# Shaping a minibinder for a membrane-associated phospholipid phosphatase

Target, a membrane-associated phospholipid phosphatase from Armatimonas: MRIFLAAGIAALTLALAPRVQAQTGLPDRPTARFFSGSGNVAFLAGGLLASDRREGVRALVTSTVVVTGLKYSTRERRPDGSTHDSFPSGHASAAFTIAGMAAARAHSGTEAALWYLGAGLIADSRVTLKRHYPHDVVVGGLLGLLVARSPALRLRF

Starting design, a three-helix minibinder of 67 residues: DEKKEEKLQKEVNKIMEKLIDLIIKHGPISDEMREIFKQMKKALKENNIDEVAKLLLKLNIAMAKAQ

Folding the sequences together gives this model.
Amino acid sequence: MRIFLAAGIAALTLALAPRVQAQTGLPDRPTARFFSGSGNVAFLAGGLLASDRREGVRALVTSTVVVTGLKYSTRERRPDGSTHDSFPSGHASAAFTIAGMAAARAHSGTEAALWYLGAGLIADSRVTLKRHYPHDVVVGGLLGLLVARSPALRLRF
Amino acid sequence: DEKKEEKLQKEVNKIMEKLIDLIIKHGPISDEMREIFKQMKKALKENNIDEVAKLLLKLNIAMAKAQ
Repeated sequence: MRIFLAAGIAALTLALAPRVQAQTGLPDRPTARFFSGSGNVAFLAGGLLASDRREGVRALVTSTVVVTGLKYSTRERRPDGSTHDSFPSGHASAAFTIAGMAAARAHSGTEAALWYLGAGLIADSRVTLKRHYPHDVVVGGLLGLLVARSPALRLRF
Repeated sequence: DEKKEEKLQKEVNKIMEKLIDLIIKHGPISDEMREIFKQMKKALKENNIDEVAKLLLKLNIAMAKAQ
């Protein structure tokens, strides 16, 4: 999908901007908790249903395994001081993987944009809640976009 | 070209299978996450798409609870 990459990059750019959300009225902490929790689960489930089921699952497994391996390898401490699994963001990777997979089958550019907006909101929620640095989210999101664009990079089963 | 993509995909599978094994054996992850990865490895070998999807959602929930 030729346009989904640009929309995905735009969504990641919004997640990069430190607190642009506060200037534009974007999510507060209760909203961020929703997008990081039940909203995130609903987004992933809905995106799997909207995507090619087999390829959606293949893509999501791939991004999840890679992210987990990178967390194991890098051991970056989270901004909130809790654990050493900050880089890269799993929420951002999964959200952008599934947004890319769902956007590939979107019936309109508007639908595709909404998938990427949802992924961007999930990614931004991690920075708002101090669970990840912006670079964790950017790399996670880029990994997800790469996996969603490249069938050859997906674990096949 | 399609031959290059097929070869790349085969290498991706080898790397991913090794990475899954390393995560299960040595990953600094919770016991809950480790068990989910073990179940996922089994479901992948069985080509059970629905089970893999379920386990991916469970893993996402488990990762969120780590806050």

The site was largely helical and nonpolar. Target V57 through Y72 formed its middle, flanked by V41, L44 and A45 on one side and the tail, A152 through F157, on the other. Target R53 and R54 added positive charge.

The structures and binding effects here were model predictions, and experiments might show something different. Each trial made replacements in the parent, the best binder so far, and they were carried forward only if the variant scored above it.

## 1. E5N + D50E

Binder E5 lay against target A152, and binder D50 formed a salt bridge with target R53. The variant scored about level with the parent. Both interactions survived, with glutamate supplying the same charge as aspartate.

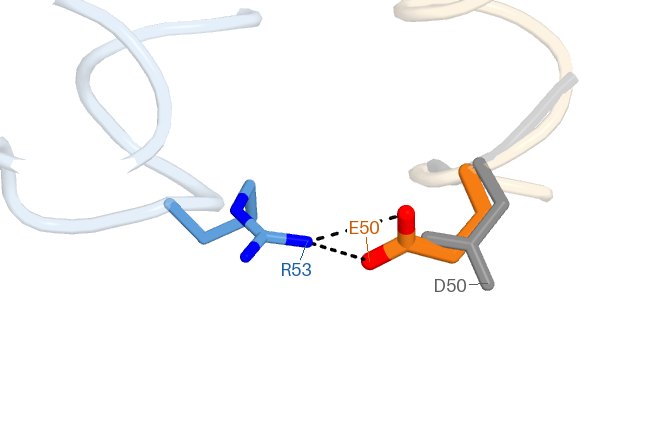
D50E beside target R53, with the old side chain gray, the new one orange and the target blue. In every panel, a dashed line is a polar contact in that particular model; the text goes by what most predictions agree on, which may be fewer bonds.

## 2. L8P + F37L + L44I

Binder L8 touched target A152 and L153, binder F37 met target T68, and binder L44 met target L155 and F157. This design scored below the parent. Positions 8 and 37 lost steady contact, and I44 kept only target F157. Lost packing or proline's disruption of the first helix could have been responsible.

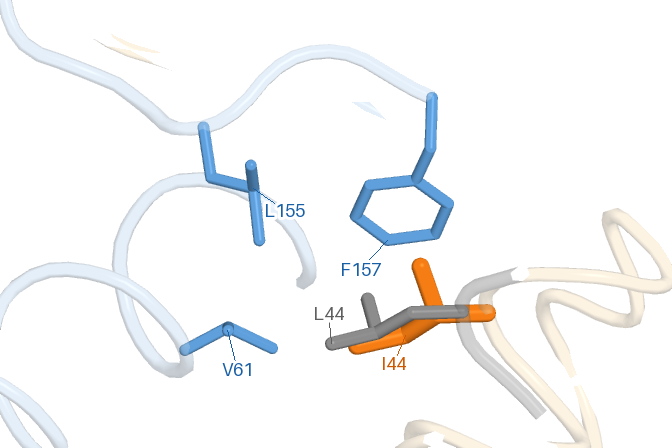
L44I with target V61, L155 and F157.

## 3. L19N + M40I

Binder L19 and M40 rested on target V65 and V61, respectively. By the model, binding was about as likely as before. N19 still reached target V65, while I40 only grazed target V61. Binder V52 now met that valine, perhaps compensating.

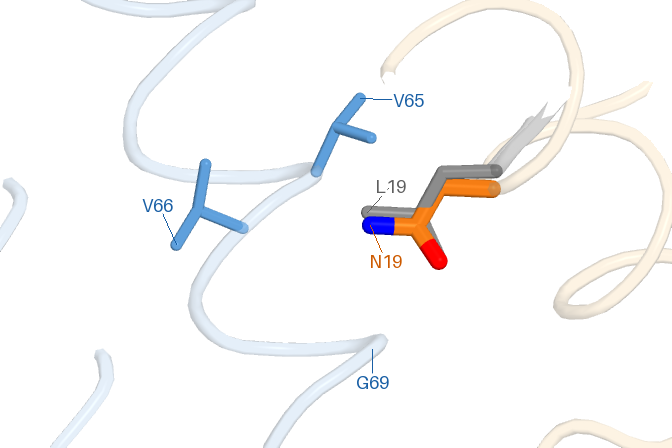
L19N with target V65, V66 and G69.

## 4. F37D + A53F

Binder F37 contacted target T68, while binder A53 just brushed target L48 and V57. The pair was far inferior by the score. The binder could not be placed reliably, leaving no contacts to interpret. A buried charge at 37 or crowding at 53 was a plausible cause.

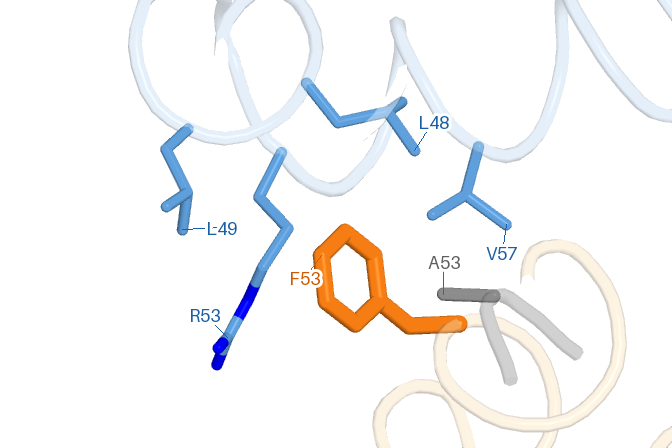
A53F among target L48, L49, R53 and V57.

## 5. L44V + I49F

Binder L44 touched target L155 and F157, and binder I49 touched target R54, V57 and F157. The score hardly moved. Both new residues kept those partners, and F49 added target R53, suggesting some freedom in nonpolar side-chain size.

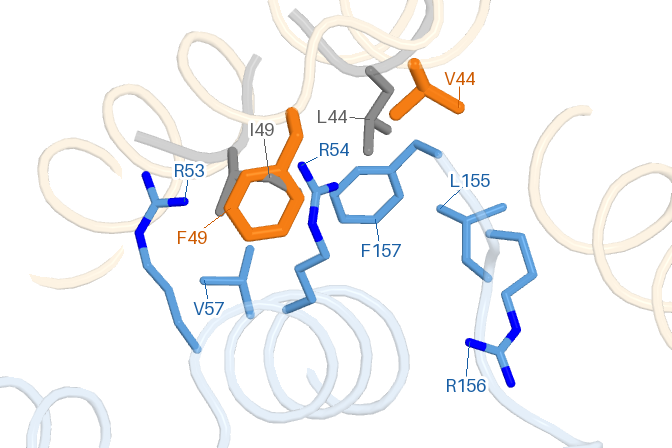
I49F and L44V with target R53, R54, V57, L155 and F157.

## 6. F37W + L56Y

F37, in the binder's second helix, met target T68. L56, in its third, met target L60, V61 and T64. The variant scored above the parent and took its place. W37 lay against target T64 and V65, while Y56 kept leucine's contacts and hydrogen-bonded to target T64. Tyrosine's ring and hydroxyl seemed suited to a threonine in nonpolar surroundings, though either replacement could have supplied the gain.

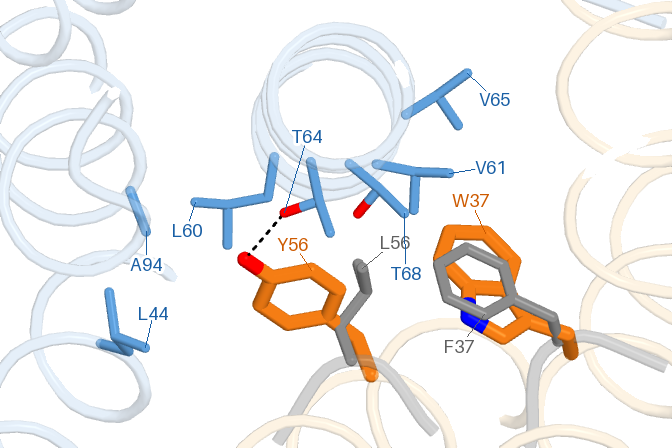
L56Y and F37W with target L60, V61, T64, V65 and T68.

## 7. L44V + N60Q + M63E

Binder L44 contacted target L155 and F157, and binder N60 touched target L44 and hydrogen-bonded to target N40. Binder M63 had no steady partner. The result was comparable to the parent by the score. V44 lost target L155 and Q60 lost the hydrogen bond, so neither interaction appeared essential.

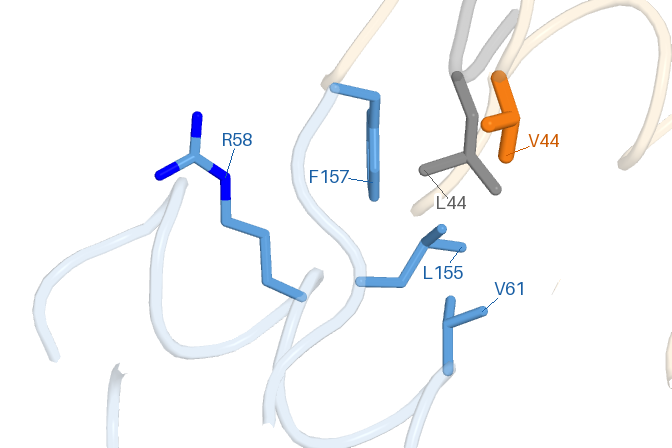
L44V with target R58, V61, L155 and F157.

## 8. I23T + I49V + Q67E

Binder I23 touched target T68, binder I49 touched target R53, R54 and V57, and binder Q67 hydrogen-bonded through its backbone to target R131. By the model, this variant was more likely to bind, and it became the parent. T23 kept target T68, V49 traded target V57 for F157, and E67 formed salt bridges with target R126 and R131. Charge pairing was a plausible reason, but its effect was not isolated.

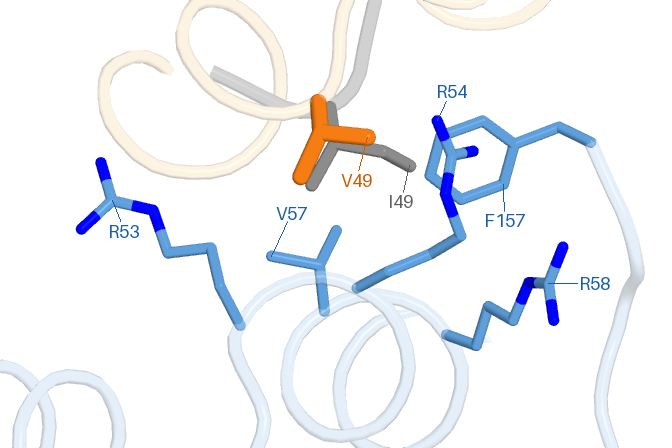
I49V with target R53, R54, V57 and F157.

## 9. N13T + L22I + L44I

Binder N13 lay against target L155 and R156, hydrogen-bonding to the latter's backbone. Binder L22 met target Y72, and binder L44 met target L155 and F157. The design scored much like the parent. Threonine preserved the hydrogen bond and both isoleucines kept their partners, which probably explained the tolerance.

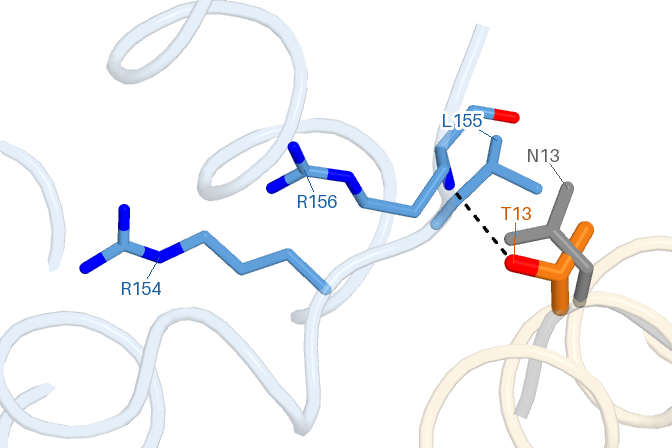
N13T beside target R154, L155 and R156.

## 10. G27N + A53N

G27, in a binder loop, grazed target T68, and binder A53 lightly touched target L48, R53 and V57. The variant scored far below the parent. N27 reached target Y72, which binder L22 lost, and N53 pressed on target V57. The loop may have needed glycine's flexibility, or position 53 may have had little room.

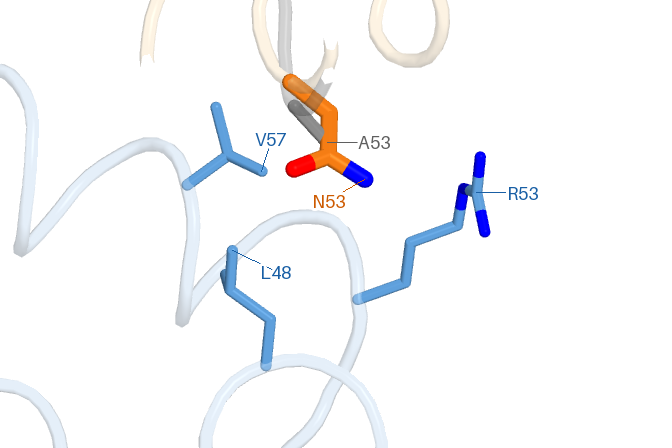
A53N with target L48, R53 and V57.

## 11. M16Y + L19I + Y56L

Binder M16 touched target T62, V66 and L155, and binder L19 touched target V65 and V66. Binder Y56 lay on target L60 and hydrogen-bonded to target T64. The combination was inferior by the score. Y16 gained contacts, including a hydrogen bond to the backbone of target L153, but I19 lost target V66 and L56 lacked tyrosine's hydrogen bond. Those losses, or bulk at 16, may have outweighed the gains.

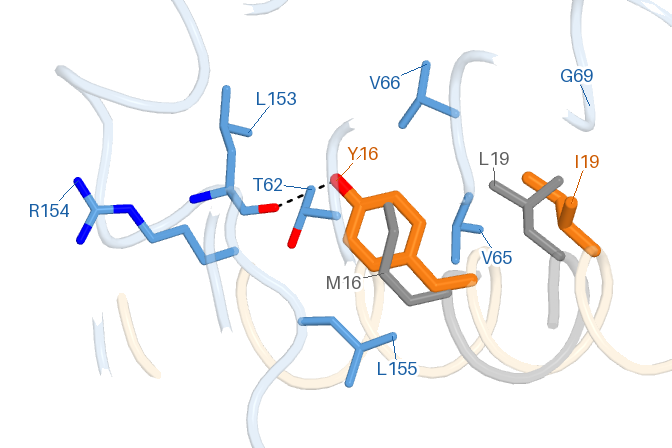
M16Y and L19I with target T62, V65, V66, L153 and L155.

## 12. M16Y + L19I + T23I

Binder M16 and L19 again started on the patch around target V66, and binder T23 on target T68. Binding was less likely, by the model. Y16 and I19 repeated their contacts from the previous trial. Since Y56 remained this time, suspicion fell on the shared pair, although T23I could also have contributed.

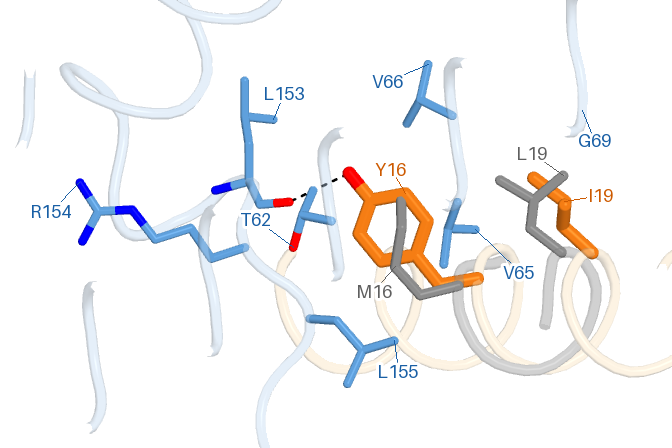
M16Y and L19I beside target V65, V66, G69 and L153.

## 13. L8Q + L19I + L22V

Binder L8 had no steady contact, binder L19 met target V65 and V66, and binder L22 met target Y72. The score was essentially unchanged. Q8 stayed free, I19 touched target V65, T68 and G69, and V22 kept target Y72. This tolerance of L19I made M16Y the likelier liability in the preceding two trials.

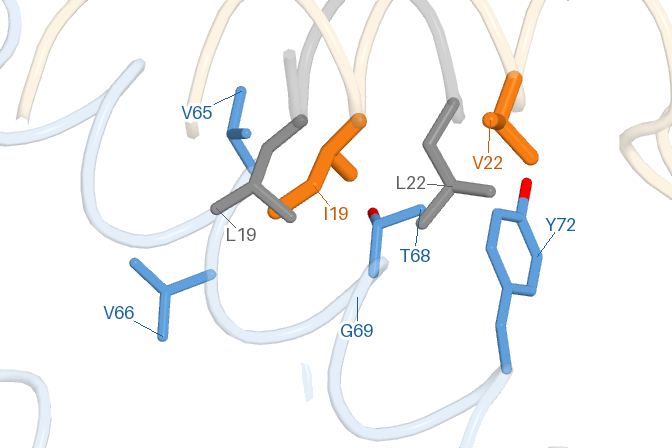
L19I and L22V with target V65, T68, G69 and Y72.

## 14. L8A + H26Y + Y56H

Binder L8 lacked a steady partner, binder H26 touched target Y72, and binder Y56 engaged target L60 and T64. This variant scored below the parent. Neither A8 nor Y26 made steady contact, while H56 hydrogen-bonded to target T64 and the backbone of target L60. Hydrogen bonding may not have made up for a smaller, more polar ring, or the loss at 26 may have mattered.

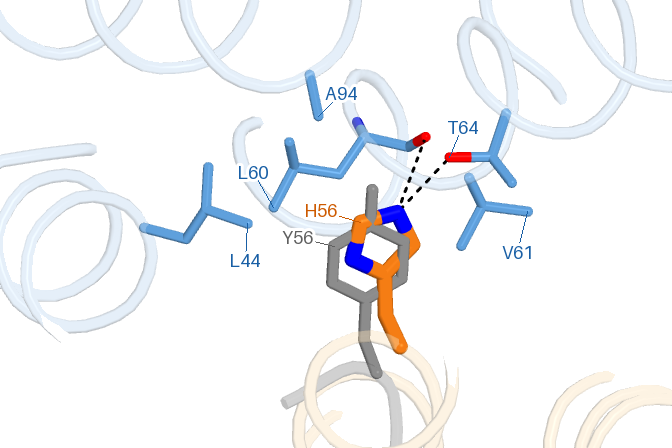
Y56H with target L60, V61 and T64.

## 15. L8Y + V52I + E67N

Binder L8 made no lasting contact, binder V52 touched target V57, and binder E67 paired with target R126 and R131. The design was about as likely to bind, by the model. Y8 hydrogen-bonded to the backbone of target A152, I52 added target F157, and N67 hydrogen-bonded to target R131. Either these contacts offset the lost salt bridges, or the bridges contributed little.

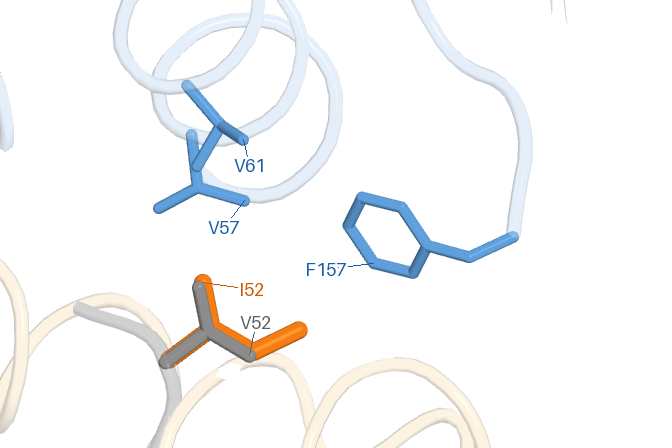
V52I with target V57, V61 and F157.

## 16. L22E + A64V

Binder L22 rested on target Y72, and binder A64 skimmed target G37. Neither variant nor parent was clearly superior by the score. E22 lost steady contact while V64 settled against target G37, suggesting small or offsetting effects.

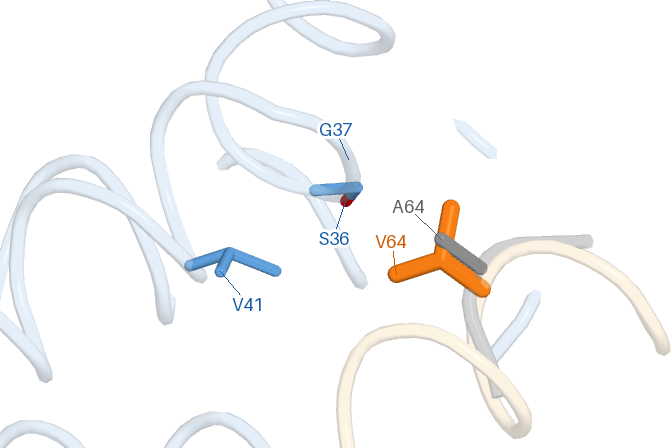
A64V beside target S36, G37 and V41.

## 17. V52Y + Y56M + M63N

Along the binder's third helix, V52 met target V57, Y56 met target L60 and T64, and M63 met target H91. By the model, this design was far less likely to bind. No dependable arrangement of the complex emerged, so contacts could not explain the drop. Crowding at 52 and loss of the ring at 56 were possibilities.

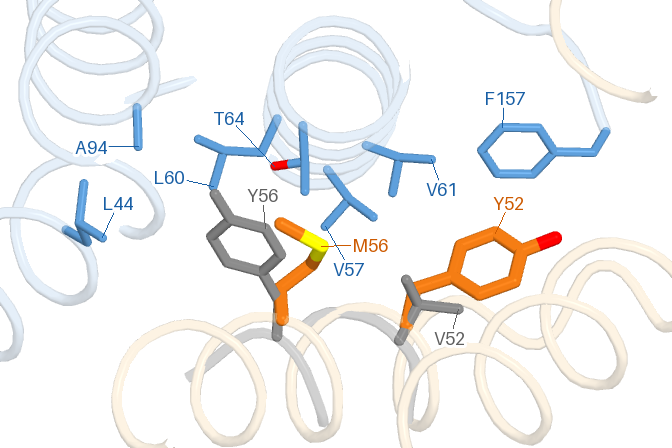
Y56M and V52Y with target V57, L60, T64 and F157.

## 18. L44F + V49Y + Y56R

Binder L44 touched target L155 and F157, binder V49 touched target R53, R54 and F157, and binder Y56 engaged target L60 and T64. The variant proved far inferior by the score. Both new rings reached target R58, and R56 kept tyrosine's partners and hydrogen bond. A charge in nonpolar surroundings, or crowding by the two rings, may have been costly.

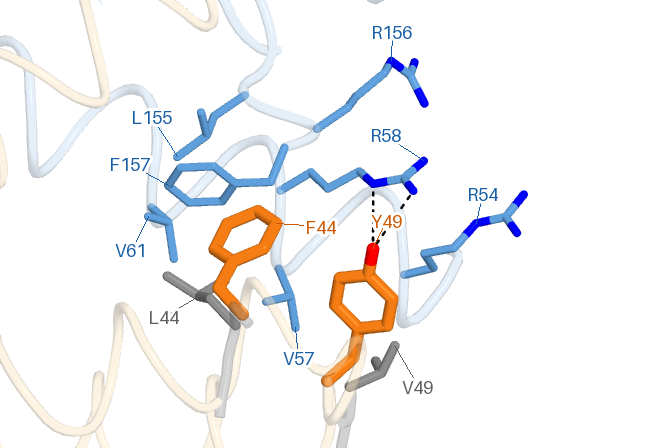
L44F and V49Y with target R54, V57, R58, V61 and F157.

## 19. Q9M + L19I + L44I

Binder Q9 hydrogen-bonded to target R156 and the backbone of target R154. Binder L19 met target V65 and V66, and binder L44 met target L155 and F157. The design scored on a par with the parent. M9 lay against target A152 and R156, I19 traded target V66 for G69, and I44 kept its partners. New packing may have balanced the lost hydrogen bonds.

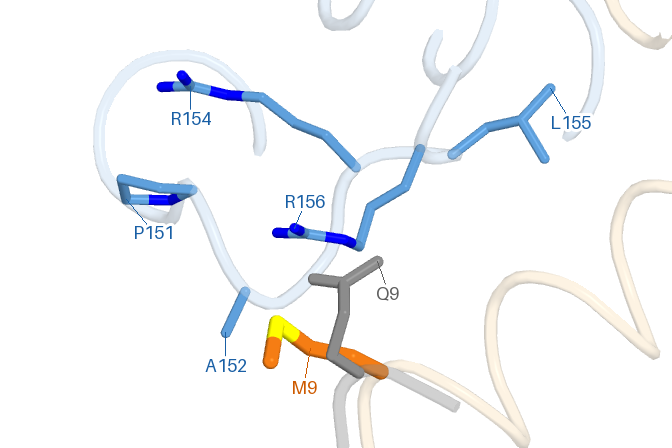
Q9M with target A152, R154 and R156.

## The best design and what the target favored

The best design came from trial 8 and scored above the start, carrying I23T + F37W + I49V + L56Y + Q67E. Its interface was predicted with confidence.

Final sequence: DEKKEEKLQKEVNKIMEKLIDLTIKHGPISDEMREIWKQMKKALKENNVDEVAKLYLKLNIAMAKAE

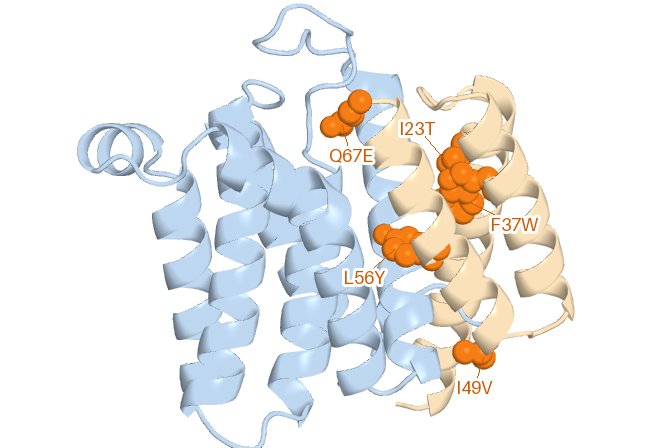
The final complex, with the target pale blue, the binder pale orange and side chains that differ from the start as orange spheres.

The predictions favored binder W37 and Y56 together over target L60 through V65, combining aromatic packing with a hydrogen bond to target T64. Every variant that gave up Y56 scored lower, although each also carried other replacements. Binder M16 and medium-sized aliphatic residues at 44 and 52 extended the nonpolar surface, and asparagine or threonine at 13 hydrogen-bonded to the target's tail. An acid at binder 50 complemented target R53. Binder E67 paired with target R126 and R131, but its gain was shared with T23 and V49, and it appeared replaceable. Binder positions 9, 19 and 22 accepted varied chemistry.

The predictions disfavored designs with proline in the first helix, tyrosine at 16, a charge at 37 or 56, a ring at 44 or 52, asparagine in place of G27, or a larger residue in place of A53. Each warning came from combined replacements, and several of those designs scored lower despite making new contacts.